# Mutating a nanobody against a bacterial DUF1844 protein

The target is a bacterial DUF1844 domain-containing protein.

Target sequence: MTAAESQDFVLKEDDKNKSQKTESRLPAINFSTFVFSLNSSALVHLGVIADPVSGKTEKNLAVAKHTIDIIGMLKEKTAGNLTDDEKGLLETALRDLRILYVKEKDSK

Starting nanobody: QLQLVESGGGLVQAGGSLRLSCTASGSTERMGWFRQGPGKEREFVAVINVYAGSTYYVDSVKGRFTISRDNAKNTLYLQMNSLKSEDTAVYYCAAISVVNRDPKYWGKGTRVTVSS

Modelled complex:
């Protein structure tokens, strides 16, 4: 596996030309989609992914920390009341977001 | 470190269907499928951008294969329809971790054999 094959994995934007539609739709609301949306928002404010509305990448660590703290509060308030899937999503999101927050806060 | 576990491979008759699954142990930015047929190099099959939702397929599987994700389970799927003998391969899940984005992570693979 070469660097060119890695580029194909990441940079296949040219092949979406005519048969792919870029369409933004609100997801069905349930606990998992809510947590996923919060996770996505935190990743945007960490500068890890582009804002899906604006297409721009901007770091706002204060908003990112605030969002991560909201997810942490949800974990506490829902303790004992989550399915295995819901619990796993929350725990994975918090773990990864906290790691990223420290990395981005310490970035030089 | 991101771990990827594939399942769902097996023996299937030509024209049949099979669904592969891949569960990730951490947050991913992109996930996809590659395959390696007998005596061949590993080749790209399909990719999904986790947060953008966009997908892309190699031409040889367009219209027959569908990549999708269950975000709550952090699980990637490949629905394979109208299978052909040339689809026989070891199928590998691949992902880019959100936390460590430089290396591409790989599963151990799941074998698909399409018989006539």
């Amino acid at each position: 596996m070469t660097a060119a094959e890695s580029q194909d994995f990441v940079l296949k934007e040219d092949d979406k030309n005519k048969s792919q539609k870029t369409e933004s739709r609100l997801p069905a609301i349930n606990f998992s989609t809510f947590v996923f949306s919060l996770n996505s928002s935190a990743l945007v404010h960490l500068g890890v992914i582009a804002d899906p509305v604006s297409g721009k990448t901007e770091k706002n660590l204060a908003v990112a920390k605030h969002t991560i703290d909201i997810i942490g509060m949800l974990k506490e308030k829902t303790a004992g009341n989550l399915t295995d899937d819901e619990k796993g999503l929350l725990e994975t999101a918090l773990r990864d977001l906290r790691i990223l927050y420290v990395k981005e806060k310490d970035s030089k | 470190q991101l771990q990827l576990v594939e399942s769902g491979g097996g023996l299937v008759q030509a024209g049949g269907s099979l669904r592969l699954s891949c569960t990730a142990s951490g947050s991913t930015e992109r996930m996809g499928w590659f395959r390696q047929g007998p005596g061949k190099e590993r080749e790209f099959v399909a990719v999904i951008n986790v947060y953008a939702g966009s997908t892309y397929y190699v031409d040889s599987v367009k219209g027959r294969f569908t990549i999708s994700r269950d975000n709550a389970k952090n699980t990637l799927y490949l629905q394979m329809n109208s299978l052909k003998s040339e689809d026989t391969a070891v199928y590998y899940c691949a992902a880019i971790s959100v936390v460590n984005r430089d290396p591409k992570y790989w599963g151990k693979g799941t074998r698909v054999t399409v018989s006539s």

Every structure and binding effect described here is computed rather than measured.

## Mutant 1

Problem: In the starting nanobody, Arg30 and Ile96 touch target Phe9, Val99 meets target Asp96 and Lys103, and Ser54 has no steady partner. Predict the consequence of Arg30Lys/Ser54Thr/Ile96Thr/Val99Ile for target engagement.

Solution: Engagement is predicted to strengthen, and this mutant becomes the current lead. Lys30 and Thr96 still touch target Phe9, while nanobody Glu29 gains target Ile49. Nanobody Ile99 keeps valine's contacts and also reaches target Ile99 and Leu100. That extra hydrophobic packing may help, though no mutation is tested alone.

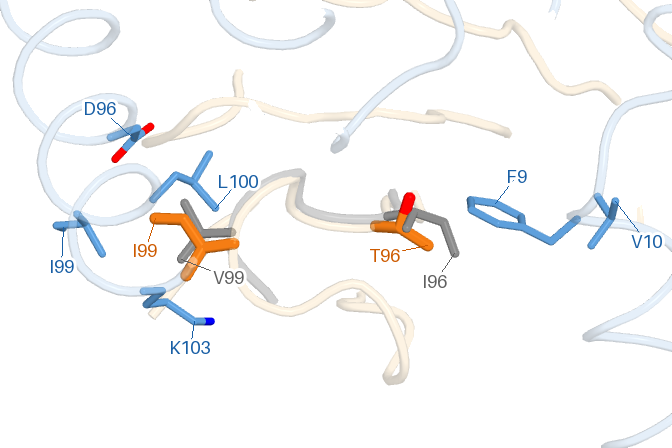
Val99Ile and Ile96Thr near target Phe9, Ile99 and Leu100, with old side chains gray, new ones orange and target residues blue. The close-ups each come from a single predicted structure, whose polar contacts are dashed; only those that persist from model to model count as bonds in the text.

## Mutant 2

Problem: Nanobody Tyr51 nestles among target Phe36, Ser40, Leu43 and Ile49. Its Thr96 touches target Phe9, and its Arg101 hydrogen-bonds to target Val48's backbone. How does Tyr51Phe/Thr96Glu/Arg101Lys affect the thermodynamic favourability of binding?

Solution: Predicted favourability falls far below the current lead's, with no reliable binding arrangement. Losing tyrosine's hydroxyl, placing a charge against an aromatic ring or shortening arginine's reach could each contribute.

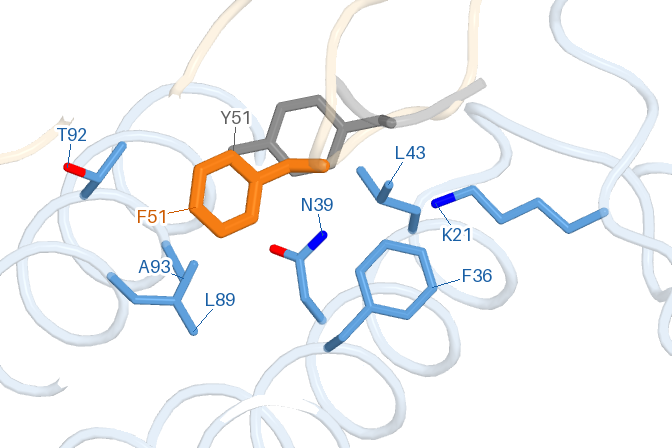
Tyr51Phe with target Phe36, Asn39 and Leu43.

## Mutant 3

Problem: Nanobody Gly26 grazes target Thr92, Arg95 and Asp96. Its Ile99 rests on the same helix, while its Lys104 contacts target Glu5, Ser6 and Phe9. Does Gly26Ile/Ile99Val/Lys104Arg improve or worsen binding?

Solution: It greatly worsens predicted binding, leaving the nanobody's placement uncertain. The starting design accommodates Val99, so suspicion falls more on crowding at position 26 or the larger Arg104.

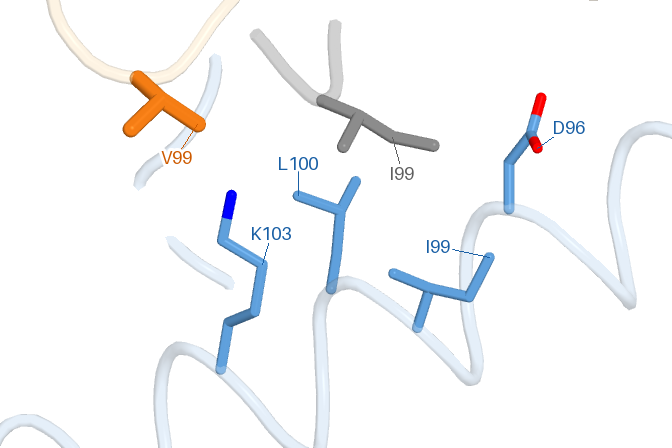
Ile99Val overlaid on the current lead, beside target Asp96, Ile99 and Leu100.

## Mutant 4

Problem: Nanobody Gly26 lies near target Asp96, while its Val50 and Thr96 touch target Phe36 and Phe9, respectively. Does Gly26Asp/Val50Ser/Thr96Ser strengthen binding?

Solution: No, predicted binding gets much weaker, and no dependable complex emerges. The new aspartate may repel target Asp96, and both serines offer less nonpolar surface to the aromatic rings.

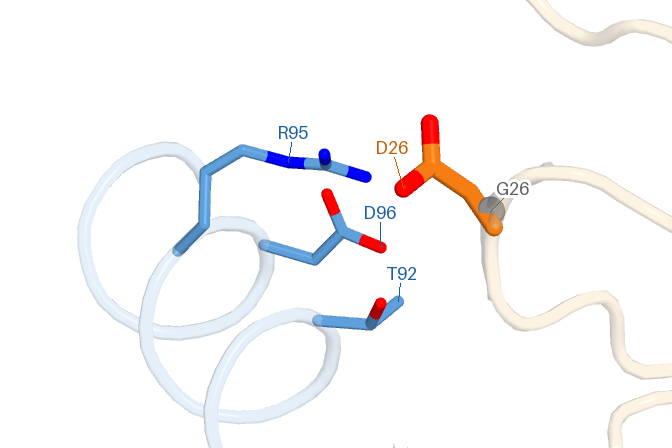
Gly26Asp overlaid on the current lead, near target Thr92, Arg95 and Asp96.

## Mutant 5

Problem: Nanobody Ser27 hydrogen-bonds to target Asp96 through both backbone and side chain. Its Tyr51 occupies the patch around target Leu43, and its Ala94 touches target Phe9. What does Ser27Arg/Tyr51Arg/Ala94Ile do to engagement?

Solution: Much weaker engagement is expected, with no trustworthy geometry. Arg51 brings charge to a largely hydrophobic patch, and isoleucine may be too large for alanine's space.

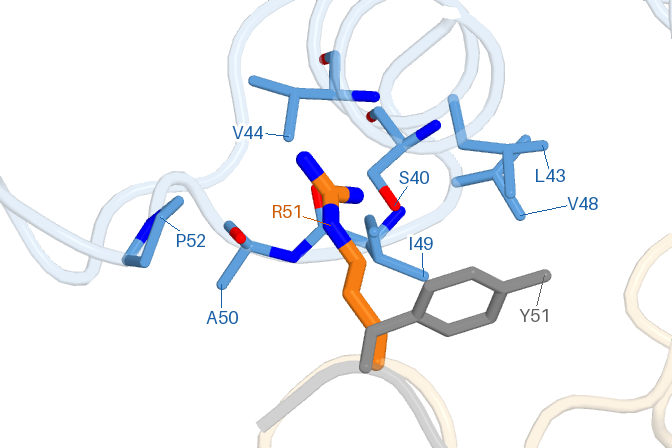
Tyr51Arg overlaid on the current lead, near target Ser40, Leu43 and Ile49.

## Mutant 6

Problem: Nanobody Val50 and Tyr51 share target Phe36, while its Ser27 bonds to target Asp96. How does the favourability of binding respond to Ser27Thr/Val50Leu/Tyr51Asp?

Solution: It drops steeply in the prediction, and the contacts are unresolved. A plausible cause is Asp51, which replaces a broad ring with a short, charged group that is costly to remove from water.

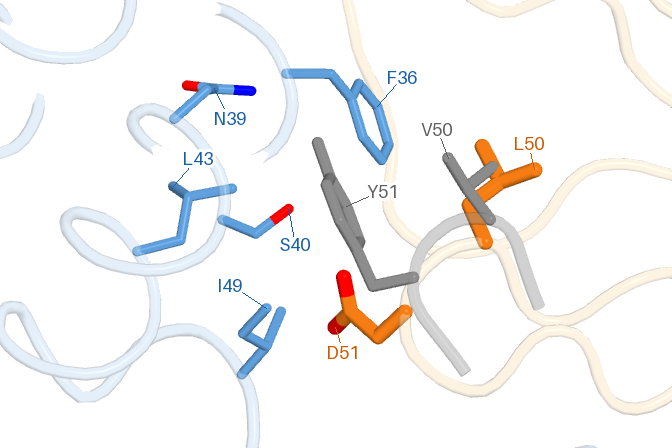
Tyr51Asp and Val50Leu overlaid on the current lead, beside target Phe36 and Leu43.

## Mutant 7

Problem: Nanobody Gly26 skims the helix around target Arg95. Its Met31 brushes target Phe9, and its Ala94 sits against that ring. Can you tell whether Gly26Tyr/Met31Phe/Ala94Met improves or worsens binding?

Solution: It worsens modelled binding severely, with no convincing fit. All three residues grow, which may crowd the interface or disturb the nanobody's own core.

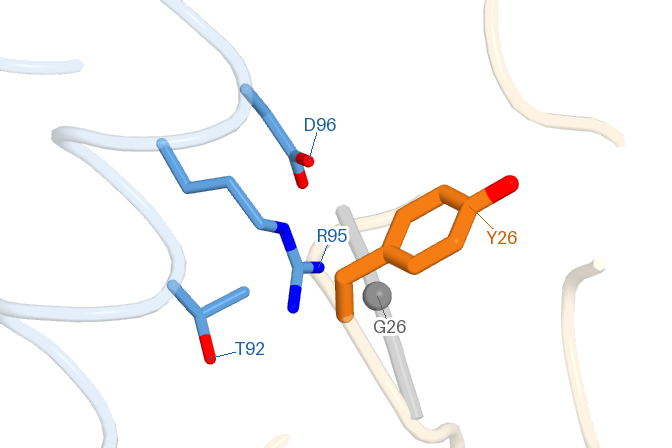
Gly26Tyr overlaid on the current lead, near target Thr92, Arg95 and Asp96.

## Mutant 8

Problem: Nanobody Ser27, Thr96 and Val98 contact target Asp96, Phe9 and Leu100, respectively, while its Ile48 has no regular partner. Does Ser27Gly/Ile48Val/Thr96Tyr/Val98Glu tighten binding?

Solution: No, binding is predicted to be far weaker, and the orientation is uncertain. Possible costs include the lost serine hydroxyl, a bulky tyrosine beside target Phe9 and a charge against target Leu100.

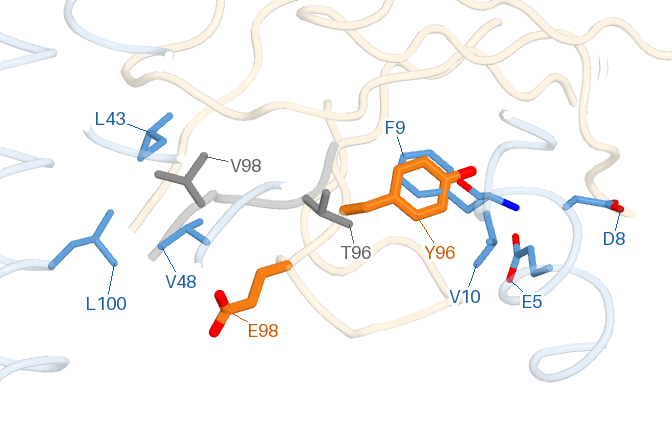
Val98Glu and Thr96Tyr overlaid on the current lead, near target Phe9 and Leu100.

## Mutant 9

Problem: Nanobody Lys30 touches target Phe9, its Val50 and Tyr51 meet target Phe36, and its Ile48 makes no lasting contact. Predict how Lys30Trp/Ile48Met/Val50Leu/Tyr51Phe changes engagement.

Solution: Computed engagement is much weaker, without a credible docking. This second loss involving Phe51 suggests that the hydroxyl matters, but tryptophan's bulk could equally be responsible here.

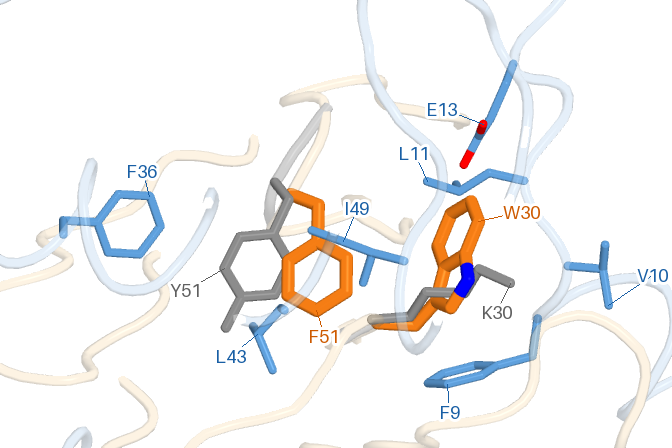
Tyr51Phe and Lys30Trp overlaid on the current lead, near target Phe9 and Phe36.

## Mutant 10

Problem: Nanobody Glu29 touches target Ile49, its Ala94 meets target Phe9, and its Ile99 lies against target Asp96, Ile99 and Leu100. How does Glu29Phe/Ala94Val/Ile99Asn affect the favourability of binding?

Solution: Predicted favourability goes down sharply, and the complex is poorly defined. Polar asparagine probably suits the hydrophobic helix face less well, while Val94 may crowd target Phe9.

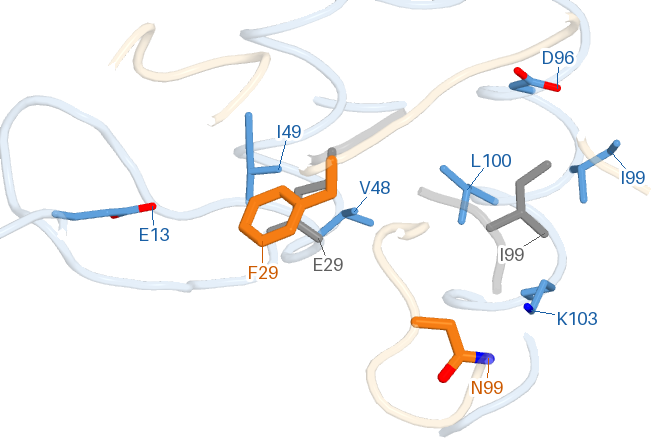
Ile99Asn and Glu29Phe overlaid on the current lead, near target Ile49, Ile99 and Leu100.

## Mutant 11

Problem: Nanobody Lys30 and Lys104 contact target Phe9, which its Gly32 only grazes. Its Tyr56 has no consistent partner. Does Lys30Trp/Gly32Leu/Tyr56Gln/Lys104Trp help or hurt binding?

Solution: It hurts predicted binding badly, with no reliable placement. Three larger side chains around one phenylalanine may overfill the space, however attractive their hydrophobicity looks.

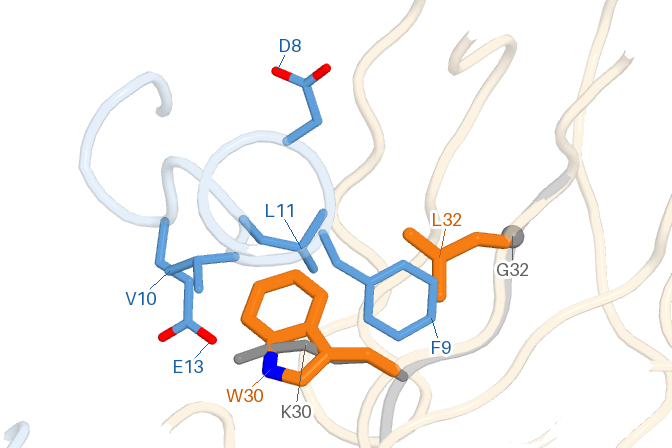
Lys30Trp and Gly32Leu overlaid on the current lead, near target Phe9 and Leu11.

## Mutant 12

Problem: Nanobody Ser27 and Ile99 both meet target Asp96, its Gly32 borders target Phe9, and its Thr54 lacks a steady contact. Does Ser27Thr/Gly32Ala/Thr54His/Ile99Leu strengthen binding?

Solution: No, modelled binding is far weaker, and there are no dependable contacts to explain why. Three mutations are conservative, so the site may be sensitive even to added methyl groups or altered branching.

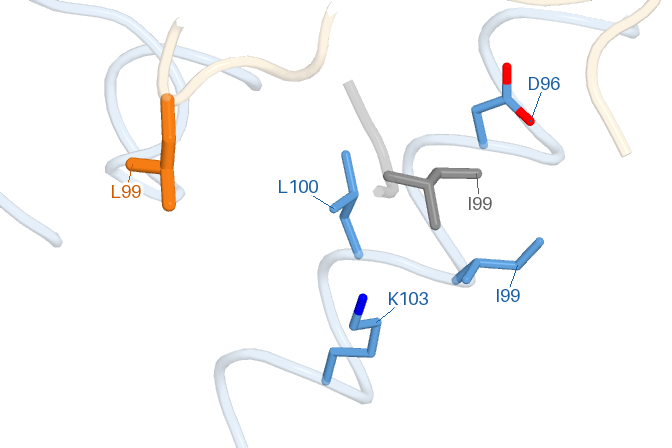
Ile99Leu overlaid on the current lead, beside target Asp96, Ile99 and Leu100.

## Mutant 13

Problem: Nanobody Ser27 and Arg101 hydrogen-bond to target Asp96 and Val48, respectively, while its Glu29 and Val47 touch target Ile49 and Phe9. What follows for engagement from Ser27Thr/Glu29Ile/Val47Phe/Arg101Trp?

Solution: Far weaker engagement is predicted, with the binding mode unsettled. The new rings may be too bulky. Thr27 also recurs in three losing mutants, although always with other mutations.

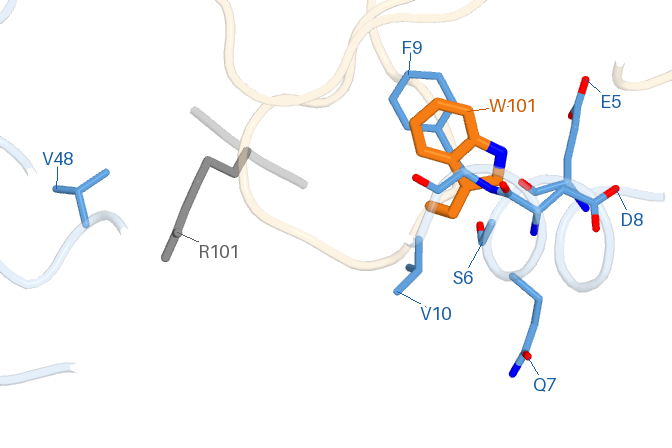
Arg101Trp overlaid on the current lead, with target Phe9 and Val48.

## Mutant 14

Problem: Nanobody Glu29 rests against target Ile49, while its Thr54 and Pro103 have no steady partners. How is the favourability of binding affected by Glu29Leu/Thr54Arg/Pro103Glu?

Solution: Predicted favourability goes up, and all three mutations join the current lead. Leu29 contacts target Val48, Arg54 lies against target Lys18 despite their like charges, and Glu103 has no steady partner.

Elsewhere, nanobody Lys73 and Arg101 gain salt bridges to target Asp85 and Glu104, respectively. Arg101 gives up its hydrogen bond to target Val48, and nanobody Ile99 loses target Leu100. A better hydrophobic match at position 29 and the new charge pairs plausibly outweigh these losses, but the credit cannot be divided.

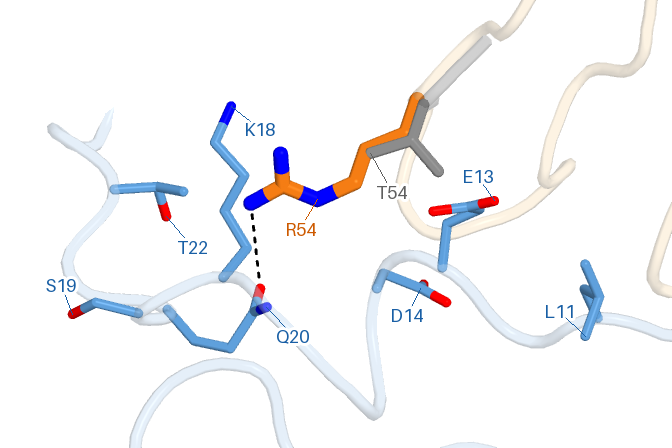
Thr54Arg near target Glu13, Asp14 and Lys18.

## Mutant 15

Problem: Nanobody Tyr51 covers the patch around target Phe36 and hydrogen-bonds to target Asn39. Its Gly32 grazes target Phe9, while its Tyr56 and Val98 touch target Glu13 and Leu100. Does Gly32Leu/Tyr51Asn/Tyr56Arg/Val98Leu improve or worsen binding?

Solution: It greatly worsens predicted binding. Asn51 hydrogen-bonds to target Ser40 and retains target Ile49, but abandons target Phe36, Asn39 and Leu43. Arg56 makes only glancing contacts, and nanobody Ser25, Leu29 and Arg42 lose partners. Gains such as Leu32 against target Phe9 and Leu98 against target Leu43 apparently cannot compensate.

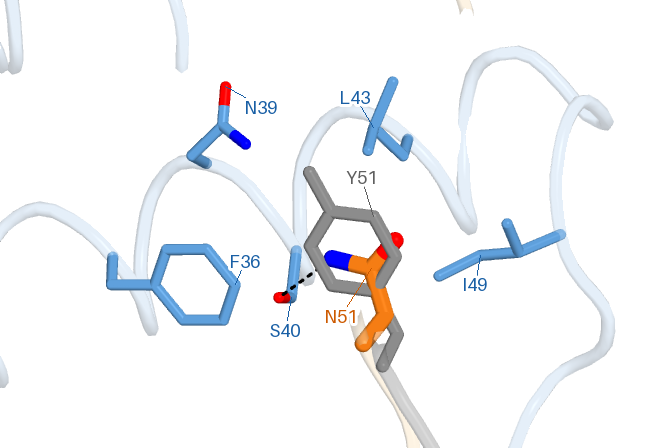
Tyr51Asn among target Phe36, Asn39, Ser40, Leu43 and Ile49.

## Mutant 16

Problem: Nanobody Gly26 sits near target Asp96, its Arg101 contacts target Val48 and Glu104, and its Lys104 touches target Phe9. Does Gly26Glu/Arg101Met/Lys104Trp make binding stronger?

Solution: No, much weaker binding is expected, with no well-defined complex. Methionine cannot keep arginine's salt bridge, and the new glutamate may repel target Asp96.

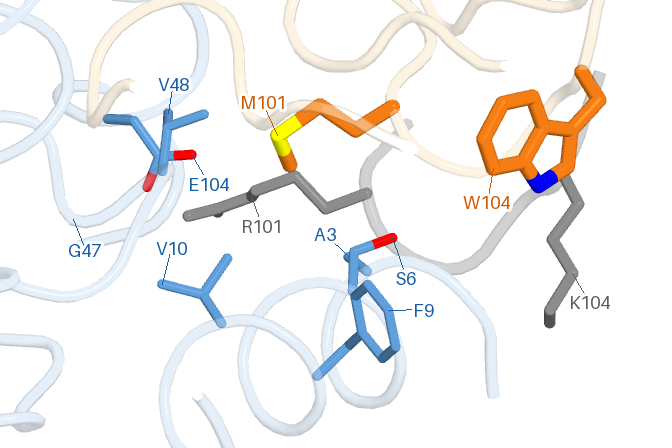
Arg101Met and Lys104Trp with target Phe9, Val48 and Glu104.

## Mutant 17

Problem: Nanobody Ser27 hydrogen-bonds to target Asp96, its Asn49 brushes target Asp14, and its Tyr56 leans on target Glu13. Predict the effect of Ser27Lys/Asn49Lys/Tyr56Lys on engagement.

Solution: Predicted engagement is far weaker. Lys27 reaches target Thr92 and Ala93 and keeps the backbone bond to target Asp96, but the side-chain bond disappears. Lys49 forms a salt bridge with target Glu13, while Lys56 disengages and nanobody Lys73 loses its bridge to target Asp85. Adding positive charge near acidic residues seems a poor trade for these specific contacts.

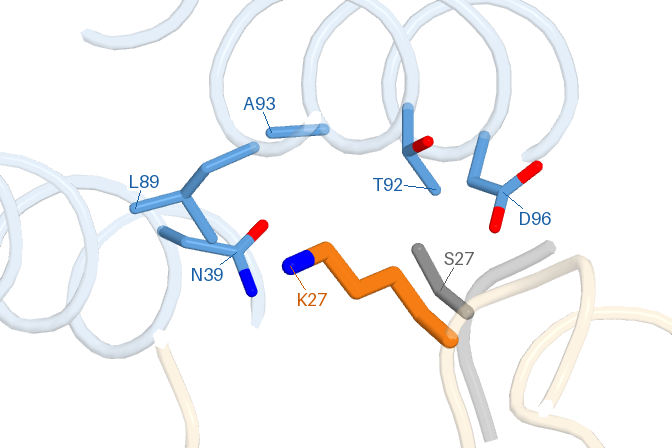
Ser27Lys beside target Thr92, Ala93 and Asp96.

## Mutant 18

Problem: Nanobody Gly26 skims target Arg95, while its Leu29 and Lys104 touch target Val48 and Phe9. What happens to the favourability of binding with Gly26Lys/Leu29Val/Lys104Leu?

Solution: Computed favourability plunges, and the placement is unreliable. Valine may fall short of target Val48. Hydrophobic, acidic and basic replacements for Gly26 all accompany large losses, suggesting a need for glycine's size or flexibility.

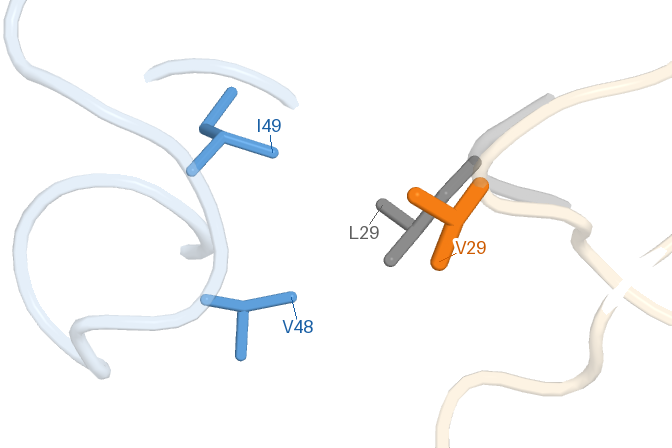
Leu29Val overlaid on the current lead, beside target Val48 and Ile49.

## Mutant 19

Problem: Nanobody Val50 touches target Phe36, its Ile99 meets target Asp96, Ile99 and Lys103, and its Arg101 contacts target Val48 and Glu104. Can you tell whether Val50Leu/Ile99Val/Arg101Lys improves or worsens binding?

Solution: It worsens predicted binding. Val99 preserves isoleucine's contacts, but Leu50 only grazes target Phe36, and Lys101 loses both partners, merely brushing target Gly47. These losses probably outweigh new contacts from nanobody Val98 to target Leu43 and from nanobody Asn100 to target Lys103.

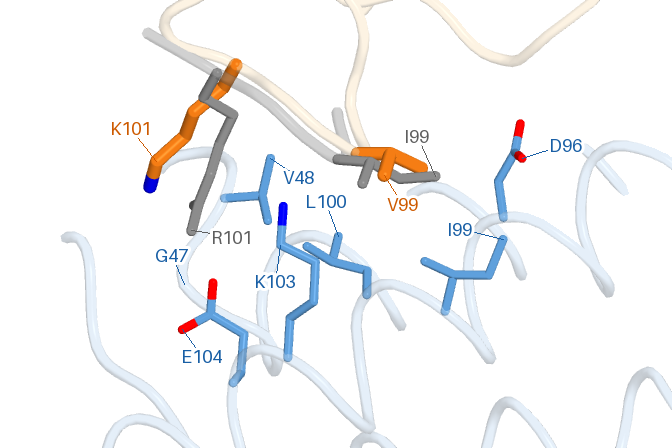
Ile99Val and Arg101Lys with target Val48, Asp96, Lys103 and Glu104.

## What this target wants

The best design is mutant 14, which carries Glu29Leu/Arg30Lys/Ser54Arg/Ile96Thr/Val99Ile/Pro103Glu. It is predicted to bind far better than the starting nanobody, through a confidently modelled interface.

Final sequence: QLQLVESGGGLVQAGGSLRLSCTASGSTLKMGWFRQGPGKEREFVAVINVYAGRTYYVDSVKGRFTISRDNAKNTLYLQMNSLKSEDTAVYYCAATSVINRDEKYWGKGTRVTVSS

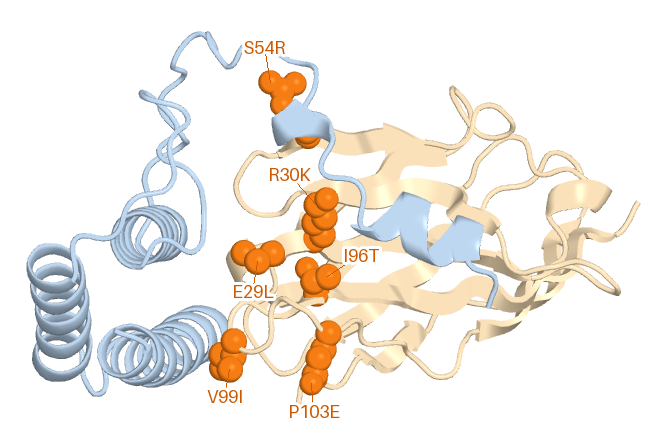
The final complex, with the target pale blue, the nanobody pale orange and side chains that differ from the start as orange spheres.

The predictions favor closely fitted hydrophobic contacts. Nanobody Tyr51 spreads its ring across target Phe36, Ser40, Leu43 and Ile49 and hydrogen-bonds to target Asn39. Aliphatic side chains at nanobody positions 29, 50, 98 and 99 meet target Val48, Phe36, Leu100 and Ile99, respectively. Target Phe9 sits among nanobody Phe34, Lys104 and the compact Val47, Ala94 and Thr96.

They also favor precisely placed polar groups: nanobody Ser27 for target Asp96, the nanobody's Ser25 backbone for target Arg95, and its Lys73 and Arg101 for salt bridges to target Asp85 and Glu104.

Because the mutations always come in groups, lessons about single positions remain inferences. Still, the predictions argue against replacing nanobody Gly26, Ser27, Val50, Tyr51 or Arg101, adding bulk around target Phe9, or introducing charge against the hydrophobic patches.